# Fitting a nanobody to an acidic surface of TsaE

How can a binder cover exposed hydrophobic side chains when they lie among carboxylates that are costly to strip of water? This site on the alphaproteobacterial tRNA threonylcarbamoyladenosine biosynthesis protein TsaE poses that problem, with tryptophan, valine and leucines bordered by aspartates.

Target sequence: MTTPPLTFSLPDAAATETLGARLGSVLKPGDIVLLHGDLGMGKTTLARGMIAALCGVTDAPSPTYTLVQSYDTESGDWLLHADLYRIEDEGELEELGLDDAFDDAICLIEWPDRLGRYLPSRRLDLHLVQDGAQRIAQIHPVGDWGGRLANV

Starting nanobody (VHH): QVQLVESGGGLVQAGGSLRLSCAASGNIPSLIVMGWYRQTPGSQRELVATIKAFRFGGAGNTNYVDSVKGRFTISGDNAKNTVYLQMSSLKPEDTAVYYCNLRYRRGKTGEYYNYWGQGTQVTVSS

Backbone model:
């Protein structure tokens, strides 16, 4: 039995950050959120909302150049925010070692198509897409999520 | 299956500087906490500094004991699998054996791994 997709309207950046905070409140170590969408669709804004809710950090830097930023959650867990835009092949991804962290951290991954064969079998596929004059978030749970998304 | 080798200790005059290095080898996961501890004879091993890091990366969260804040800096070098302790404005009370520590936990299983080096002596004379 699979969890049905969720859809949210995002009229502005504040709505995007609010959705991020709501998602962040239900995430645990081992949860992987894949952020899909074209440049400028709000992937980083959504990630910052999750980071703020989990870690209390409101000015998180973009990981575009560093590839991975790590954070302490307020509960003492690991959070990783990764941007794979600059990864060109699976060898570079192997050297990064991000997959080693999948069972032990909350991972927020921008440009996840670069994961290739390292795509986790349990994940949230979050798509930020344009719907007329505003954006929407479509969240597709993959694998067992139980009822954990009910109050998002 | 992790080995830690410290280097860089020695004798230094008060006010001087030393840089300790800790080279890690073996099967090291991506999510680690590394640290420096120190011990004088007859005392418990005491925290000096920690860095919570993805793969020895330098942008991790750092923490310091109050007595060394502003004088010591912990950092990592992913290319060399090495963590450093840059010690400045050294005082005689910094004299101790300094130990490198590497630890990590598997979140799903709760398994905990904790490794120590053999230590390096730092002696600060007046």
């Amino acid at each position: 039995m699979t969890t049905p997709p969720l859809t949210f309207s995002l009229p502005d950046a504040a709505a995007t950050e609010t959705l991020g905070a709501r998602l962040g409140s239900v995430l645990k170590p081992g949860d992987i959120v894949l952020l899909h969408g074209d440049l400028g669709m709000g992937k980083t804004t959504l990630a910052r909302g999750m980071i703020a809710a989990l870690c209390g950090v409101t000015d998180a830097p973009s990981p575009t150049y560093t590839l991975v930023q790590s954070y302490d959650t307020e509960s003492g867990d690991w959070l990783l925010h990764a941007d794979l835009y600059r990864i060109e092949d699976e060898g570079e991804l192997e050297e990064l070692g991000l997959d080693d962290a999948f069972d032990d951290a909350i991972c927020l991954i921008e440009w996840p198509d670069r994961l290739g064969r390292y795509l986790p079998s349990r994940r949230l596929d979050l798509h930020l897409v344009q719907d007329g004059a505003q954006r929407i978030a479509q969240i597709h749970p993959v694998g067992d999520w139980g009822g954990r998304l009910a109050n998002v | 299956q992790v080995q830690l080798v410290e280097s860089g200790g020695g004798l230094v005059q008060a006010g001087g500087s030393l840089r300790l290095s800790c080279a890690a080898s073996g099967n090291i996961p991506s999510l680690i906490v590394m640290g420096w501890y120190r011990q004088t004879p007859g005392s418990q091993r005491e925290l000096v500094a920690t860095i919570k890091a993805f793969r020895f990366g330098g942008a991790g969260n750092t923490n310091y004991v109050d007595s060394v804040k502003g004088r010591f800096t912990i950092s990592g070098d992913n290319a060399k699998n090495t963590v450093y302790l840059q010690m400045s404005s050294l005082k005689p009370e910094d004299t101790a054996v300094y130990y490198c520590n590497l630890r990590y936990r598997r979140g799903k299983t709760g398994e905990y791994y904790n490794y120590w080096g053999q230590g390096t002596q730092v002696t600060v004379s007046s």

All structures and effects on binding described here come from computation rather than experiment. Residues are numbered sequentially along each chain, not by an antibody scheme. Every swap is in the nanobody, and each round is built on and compared with the baseline, the best design so far.

## Round 1

Ile32→Phe in CDR1 and Lys52→Arg in CDR2 are together predicted to boost binding. Like lysine, arginine lies against the target's strand residues Asp72 and Trp78 and forms a salt bridge with the aspartate. Position 32 only grazes Trp78 before and after. A flat guanidinium may suit this pairing of acid and ring, but the unchanged contacts do not explain the gain. Both swaps enter the baseline.

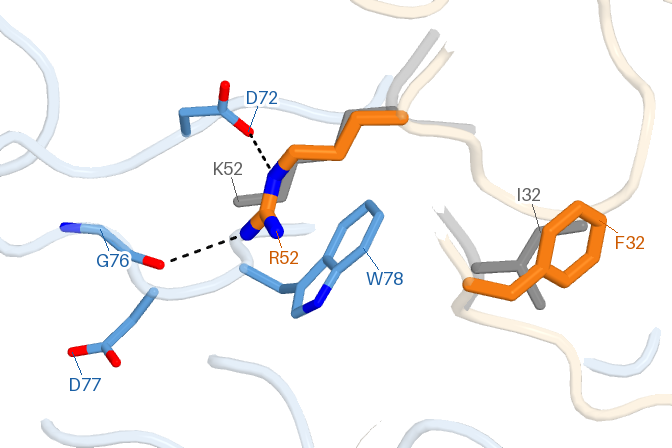
Lys52→Arg and Ile32→Phe near target Asp72 and Trp78, with old side chains gray, new ones orange and target residues blue. In every panel, a dashed line is a polar contact in that particular model; a bond that most other predictions lack is treated as absent in the text.

## Round 2

Leu31→Ile in CDR1 with Ala53→Gly in CDR2 is predicted to diminish binding sharply. Position 31 keeps the target's Trp78, Ala101 and Asp104 but trades Leu80 for Ala105, while position 53 remains peripheral. Binder Ser30 loses its hydrogen bonds to target Gly97 and Asp100, and binder Phe54 leaves target Val68. New hydrophobic contacts from binder Phe56 apparently fail to compensate.

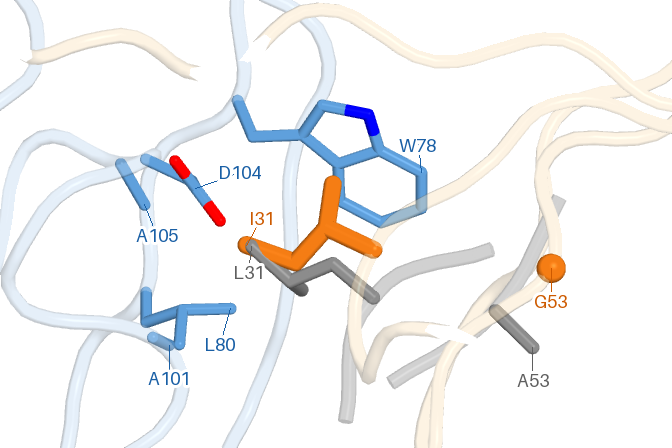
Leu31→Ile and Ala53→Gly with target Trp78, Leu80, Ala101 and Ala105.

## Round 3

Combining Phe54→Tyr in CDR2 with Arg106→Ala in CDR3 greatly diminishes predicted binding. Tyrosine stays in the target's hydrophobic patch of Val68, Leu80, Leu96 and Leu98 and adds hydrogen bonds to the backbone there. Alanine gives up the salt bridges to target Asp100 and Asp104. Either the lost charge pairing or the burial of a hydroxyl could be responsible.

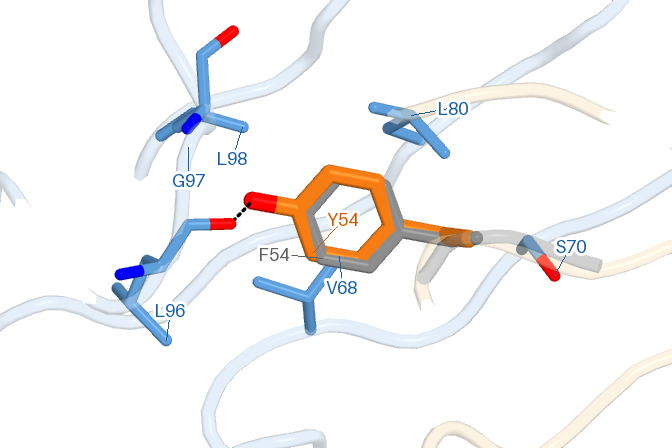
Phe54→Tyr among target Val68, Leu80, Leu96 and Leu98.

## Round 4

Ala53→Gly and the CDR3 swap Gly107→Leu are predicted to boost binding. Leucine keeps the backbone hydrogen bond to target Asp104 and now rests against that residue and Pro29. Gly53 only brushes the target, and binder Lys108 stops packing against target Asp103. Added surface burial is a plausible cause, although neither swap is tested alone. Both are carried forward.

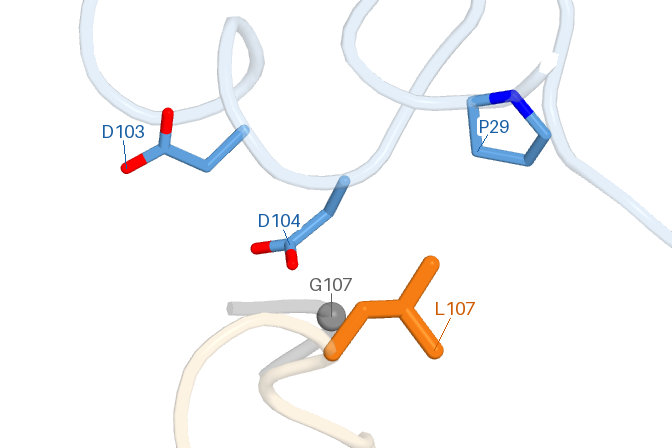
Gly107→Leu beside target Pro29, Asp103 and Asp104.

## Round 5

The CDR1 pair Ser30→Ala and Leu31→Ile is predicted to diminish binding substantially. Isoleucine retains all of leucine's partners. Alanine still contacts target Asp100 but, lacking a hydroxyl, loses the hydrogen bond to the backbone of target Gly97. This suggests that the small polar side chain matters.

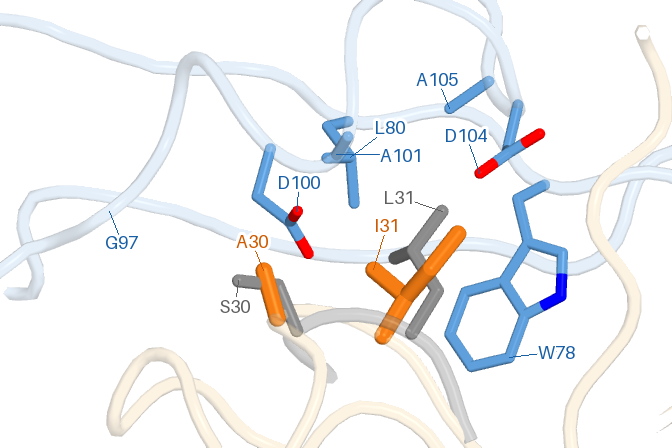
Ser30→Ala and Leu31→Ile with target Trp78, Gly97, Asp100 and Ala101.

## Round 6

With Leu31→Gln and Arg55→Ile, predicted binding is greatly diminished. The variant cannot be placed reliably on the target, so only the old contacts offer clues. Glutamine brings a polar amide to a position that meets target Trp78, Leu80 and Ala101. In CDR2, an isoleucine side chain cannot reproduce arginine's hydrogen bonds to the target backbone at Glu95 and Leu96.

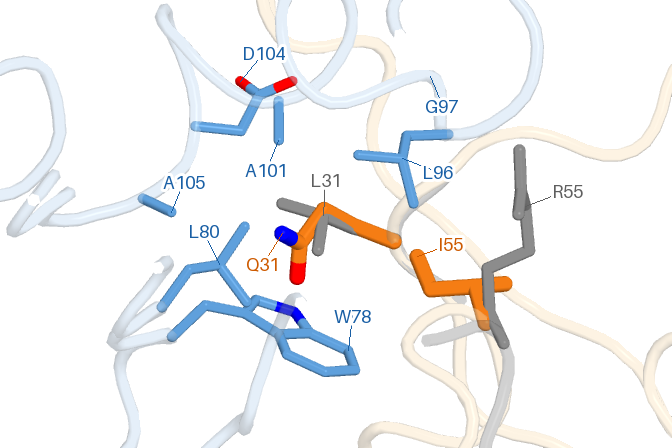
Leu31→Gln and Arg55→Ile, laid onto the earlier design's pose, near target Trp78, Leu80 and Leu96.

## Round 7

Arg52→Lys plus Arg106→Ser is predicted to diminish binding severely, and the modelled complex is too uncertain to interpret. In the baseline, Arg52 pairs with target Asp72, while Arg106 bridges target Asp100 and Asp104. Lysine preserves the charge, but serine is short and neutral, so it probably leaves the latter acids without a salt bridge.

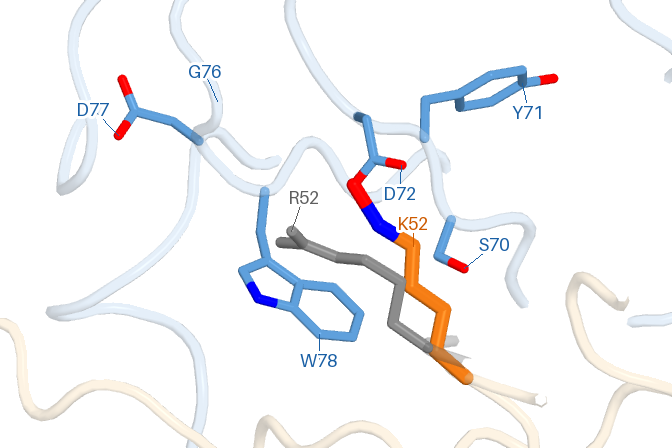
Arg52→Lys beside target Asp72, Gly76 and Trp78.

## Round 8

Arg52→Tyr and Phe56→Leu, both in CDR2, strongly diminish computed binding. No dependable binding geometry emerges. Tyrosine lacks the charge for a salt bridge to target Asp72, and leucine replaces a ring that lies against target Val68, but their shares of the loss are unknown.

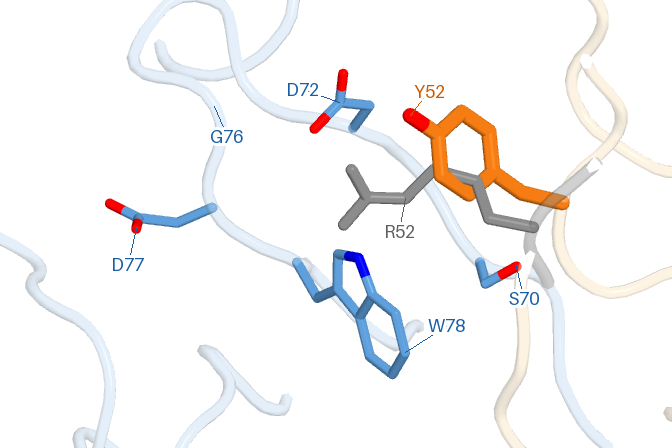
Arg52→Tyr near target Ser70, Asp72 and Trp78.

## Round 9

Restoring starting residues through Arg52→Lys and Leu107→Gly is predicted to diminish binding markedly. Lysine maintains the salt bridge to target Asp72. Glycine keeps its backbone hydrogen bond but gives up the packing against target Pro29 and Asp104. Binder Arg106 also loses its hold on target Asp100, although binder Ser30 gains a hydrogen bond there. Leucine may therefore help position its neighbor.

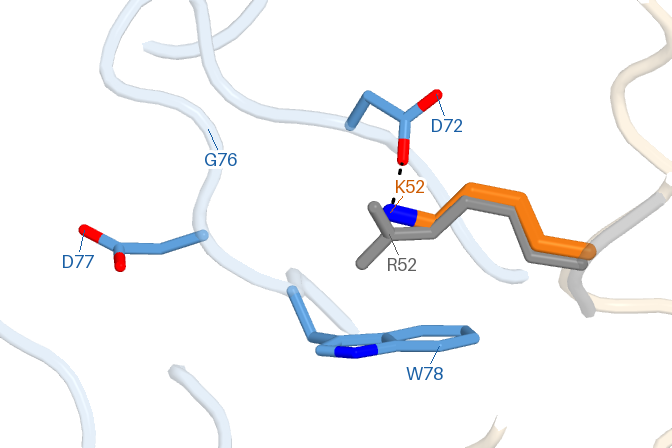
Arg52→Lys with target Asp72, Asp77 and Trp78.

## Round 10

Arg52→Asp with Leu107→Thr is expected to diminish binding greatly. The salt bridge to target Asp72 gives way to a close approach of negative charges, which probably repel. Threonine still contacts target Asp104 but no longer reaches Pro29, so both swaps may contribute.

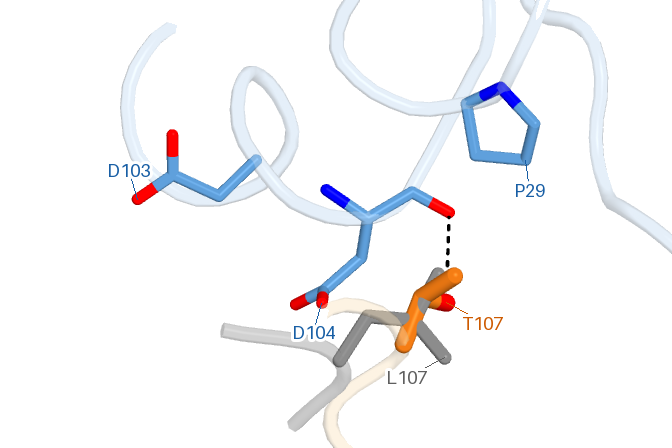
Leu107→Thr beside target Pro29 and Asp104.

## Round 11

Ser30→Leu and Arg106→Ser are predicted to diminish binding steeply, leaving no trustworthy model of the complex. Both original residues engage target Asp100. Leucine adds bulk and removes the hydroxyl that bonds to target Gly97, while serine cannot form arginine's salt bridges. The pair plausibly undermines the same part of the interface.

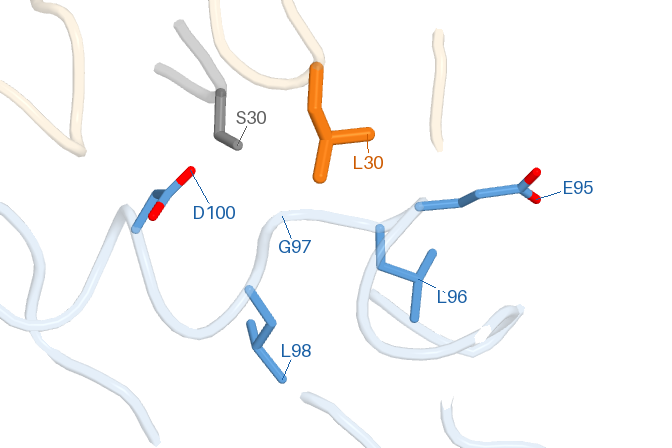
Ser30→Leu near target Gly97, Leu98 and Asp100.

## Round 12

After Leu31→Thr and Phe56→Leu, predicted binding is much diminished. The smaller, more polar threonine keeps target Trp78 and Ala101 but loses Leu80 and Asp104. Leu56 touches target Leu80 as well as Val68, and binder Arg105 gains a salt bridge to target Asp77. These additions seem unable to offset poorer packing by CDR1 and lost contacts with target Asp100.

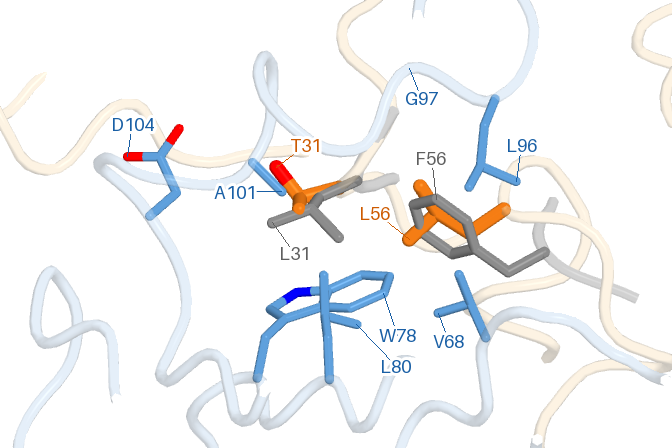
Leu31→Thr and Phe56→Leu with target Val68, Trp78, Leu80 and Ala101.

## Round 13

Arg52→Trp together with Leu107→Lys is predicted to diminish binding. Tryptophan spreads over the target's strands, adding Ser70, Tyr71 and Leu80, and replaces the salt bridge to Asp72 with a hydrogen bond. Lysine preserves leucine's contacts and pairs with target Asp77. These contacts may explain why the loss is smaller than in rounds 9 and 10, but the baseline stands.

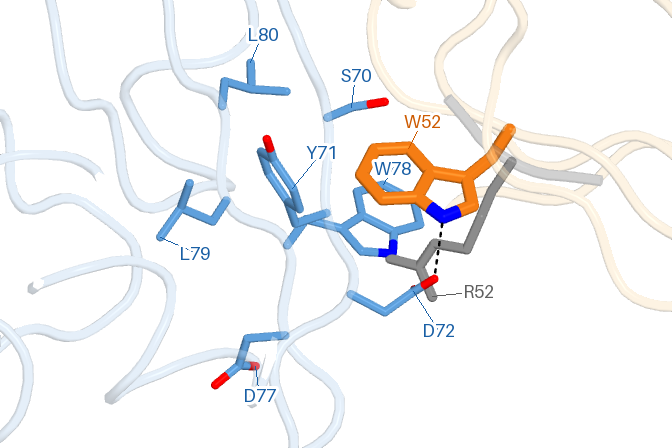
Arg52→Trp against target Ser70, Tyr71, Asp72, Trp78 and Leu80.

## Round 14

The CDR2 swaps Gly53→Met and Arg55→Trp diminish predicted binding by a wide margin. Methionine finds almost nothing to touch. Tryptophan leans on target Leu96 but forfeits the hydrogen bonds to the backbone of Glu95 and Leu96. Binder Ser30 and Arg106 also lose bonds to the target backbone, suggesting a disturbance that spreads beyond CDR2.

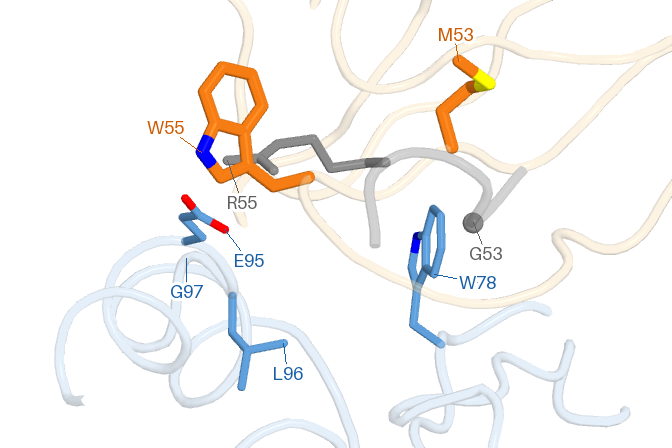
Arg55→Trp and Gly53→Met near target Trp78, Glu95 and Leu96, with the old binder laid onto the new pose.

## Round 15

Leu31→Ile with the CDR2 swap Gly57→Ser is predicted to boost binding. Isoleucine meets the same target residues as leucine, namely Trp78, Leu80, Ala101 and Asp104, and position 57 has no lasting contact in either form. The contacts thus leave the gain unexplained. Since Ile31 also appears in rounds 2 and 5, those losses probably reflect its companion swaps or its context. Both swaps join the baseline.

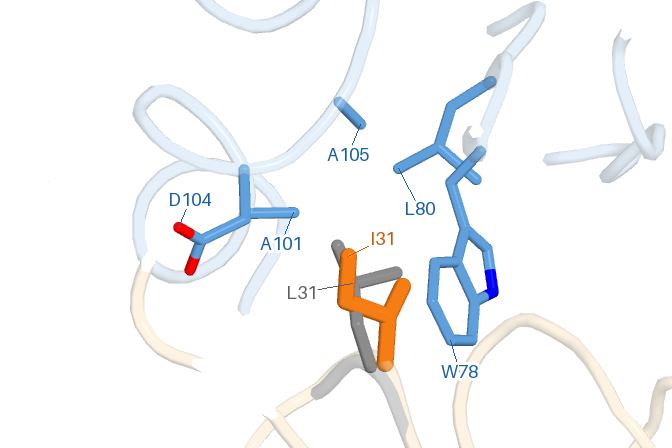
Leu31→Ile among target Trp78, Leu80, Ala101 and Asp104.

## Round 16

Phe32→Met and Phe54→Ile are predicted to diminish binding heavily. Position 32 remains at the fringe of target Trp78. Phe54 spans target Val68, Leu80, Leu96 and Leu98 and bonds through its backbone to Ser70, whereas isoleucine retains only Val68. Hydrophobicity alone seems insufficient without the ring's reach.

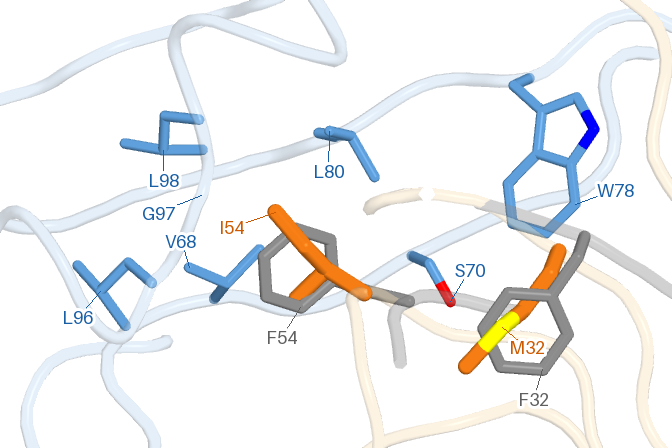
Phe54→Ile and Phe32→Met with target Val68, Trp78, Leu80, Leu96 and Leu98.

## Round 17

Pairing Ile31→Val with Phe32→Tyr greatly diminishes expected binding, and the variant's placement is uncertain. Valine shortens a side chain that fits against target Trp78, Leu80 and Ala101, while tyrosine adds a hydroxyl at the edge of the interface. Underfilling at position 31 is one possible cause.

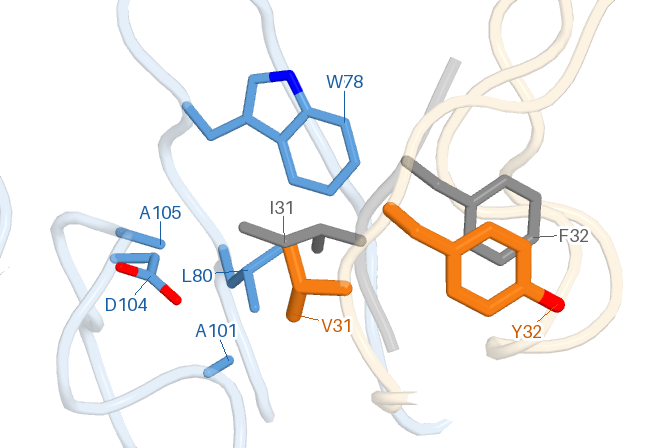
Ile31→Val and Phe32→Tyr near target Trp78, Leu80 and Ala101.

## Round 18

Arg52→Lys and Leu107→Gly, now on the baseline containing Ile31 and Ser57, are again predicted to diminish binding sharply. Lysine keeps the salt bridge to target Asp72 but lacks arginine's hydrogen bond to the Gly76 backbone. Glycine scarcely meets target Pro29 and Asp104 and loses its backbone hydrogen bond. Polar contacts gained by binder Arg55 and Lys108 apparently do not make up the difference.

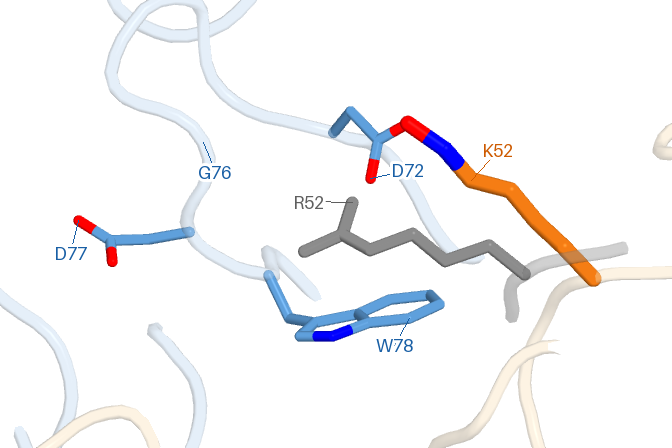
Arg52→Lys alongside target Asp72, Gly76 and Trp78.

## What this target wants from a binder

The best design comes from round 15 and is predicted to bind far better than the start, with a confidently modelled interface. It carries Leu31→Ile, Ile32→Phe, Lys52→Arg, Ala53→Gly, Gly57→Ser and Gly107→Leu.

Final nanobody: QVQLVESGGGLVQAGGSLRLSCAASGNIPSIFVMGWYRQTPGSQRELVATIRGFRFSGAGNTNYVDSVKGRFTISGDNAKNTVYLQMSSLKPEDTAVYYCNLRYRRLKTGEYYNYWGQGTQVTVSS

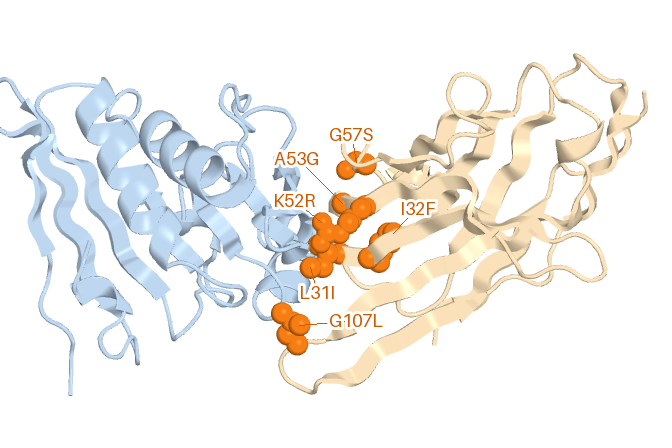
The final complex, with the target pale blue, the binder pale orange and side chains that differ from the start as orange spheres.

The predictions favor well-fitted hydrophobic side chains on the binder. Isoleucine or leucine at position 31 sits against target Trp78, Leu80 and Ala101, phenylalanine at 54 covers the valine and leucine patch, and leucine at 107 reaches target Pro29.

Around these, they favor positive charges and hydrogen bond donors. Arginine at 52 pairs with target Asp72 while lying against Trp78, and arginine at 106 bridges target Asp100 and Asp104. Serine at 30 and arginine at 55 bond to the target backbone at Gly97 and Glu95, respectively.

The predictions disfavor smaller or polar residues at 31, loss of the ring at 54, an acid at 52, and removal of the donors at 30, 55 or 106. Because swaps come in pairs, each preference is an inference, and the roles of positions 32, 53 and 57 remain unresolved.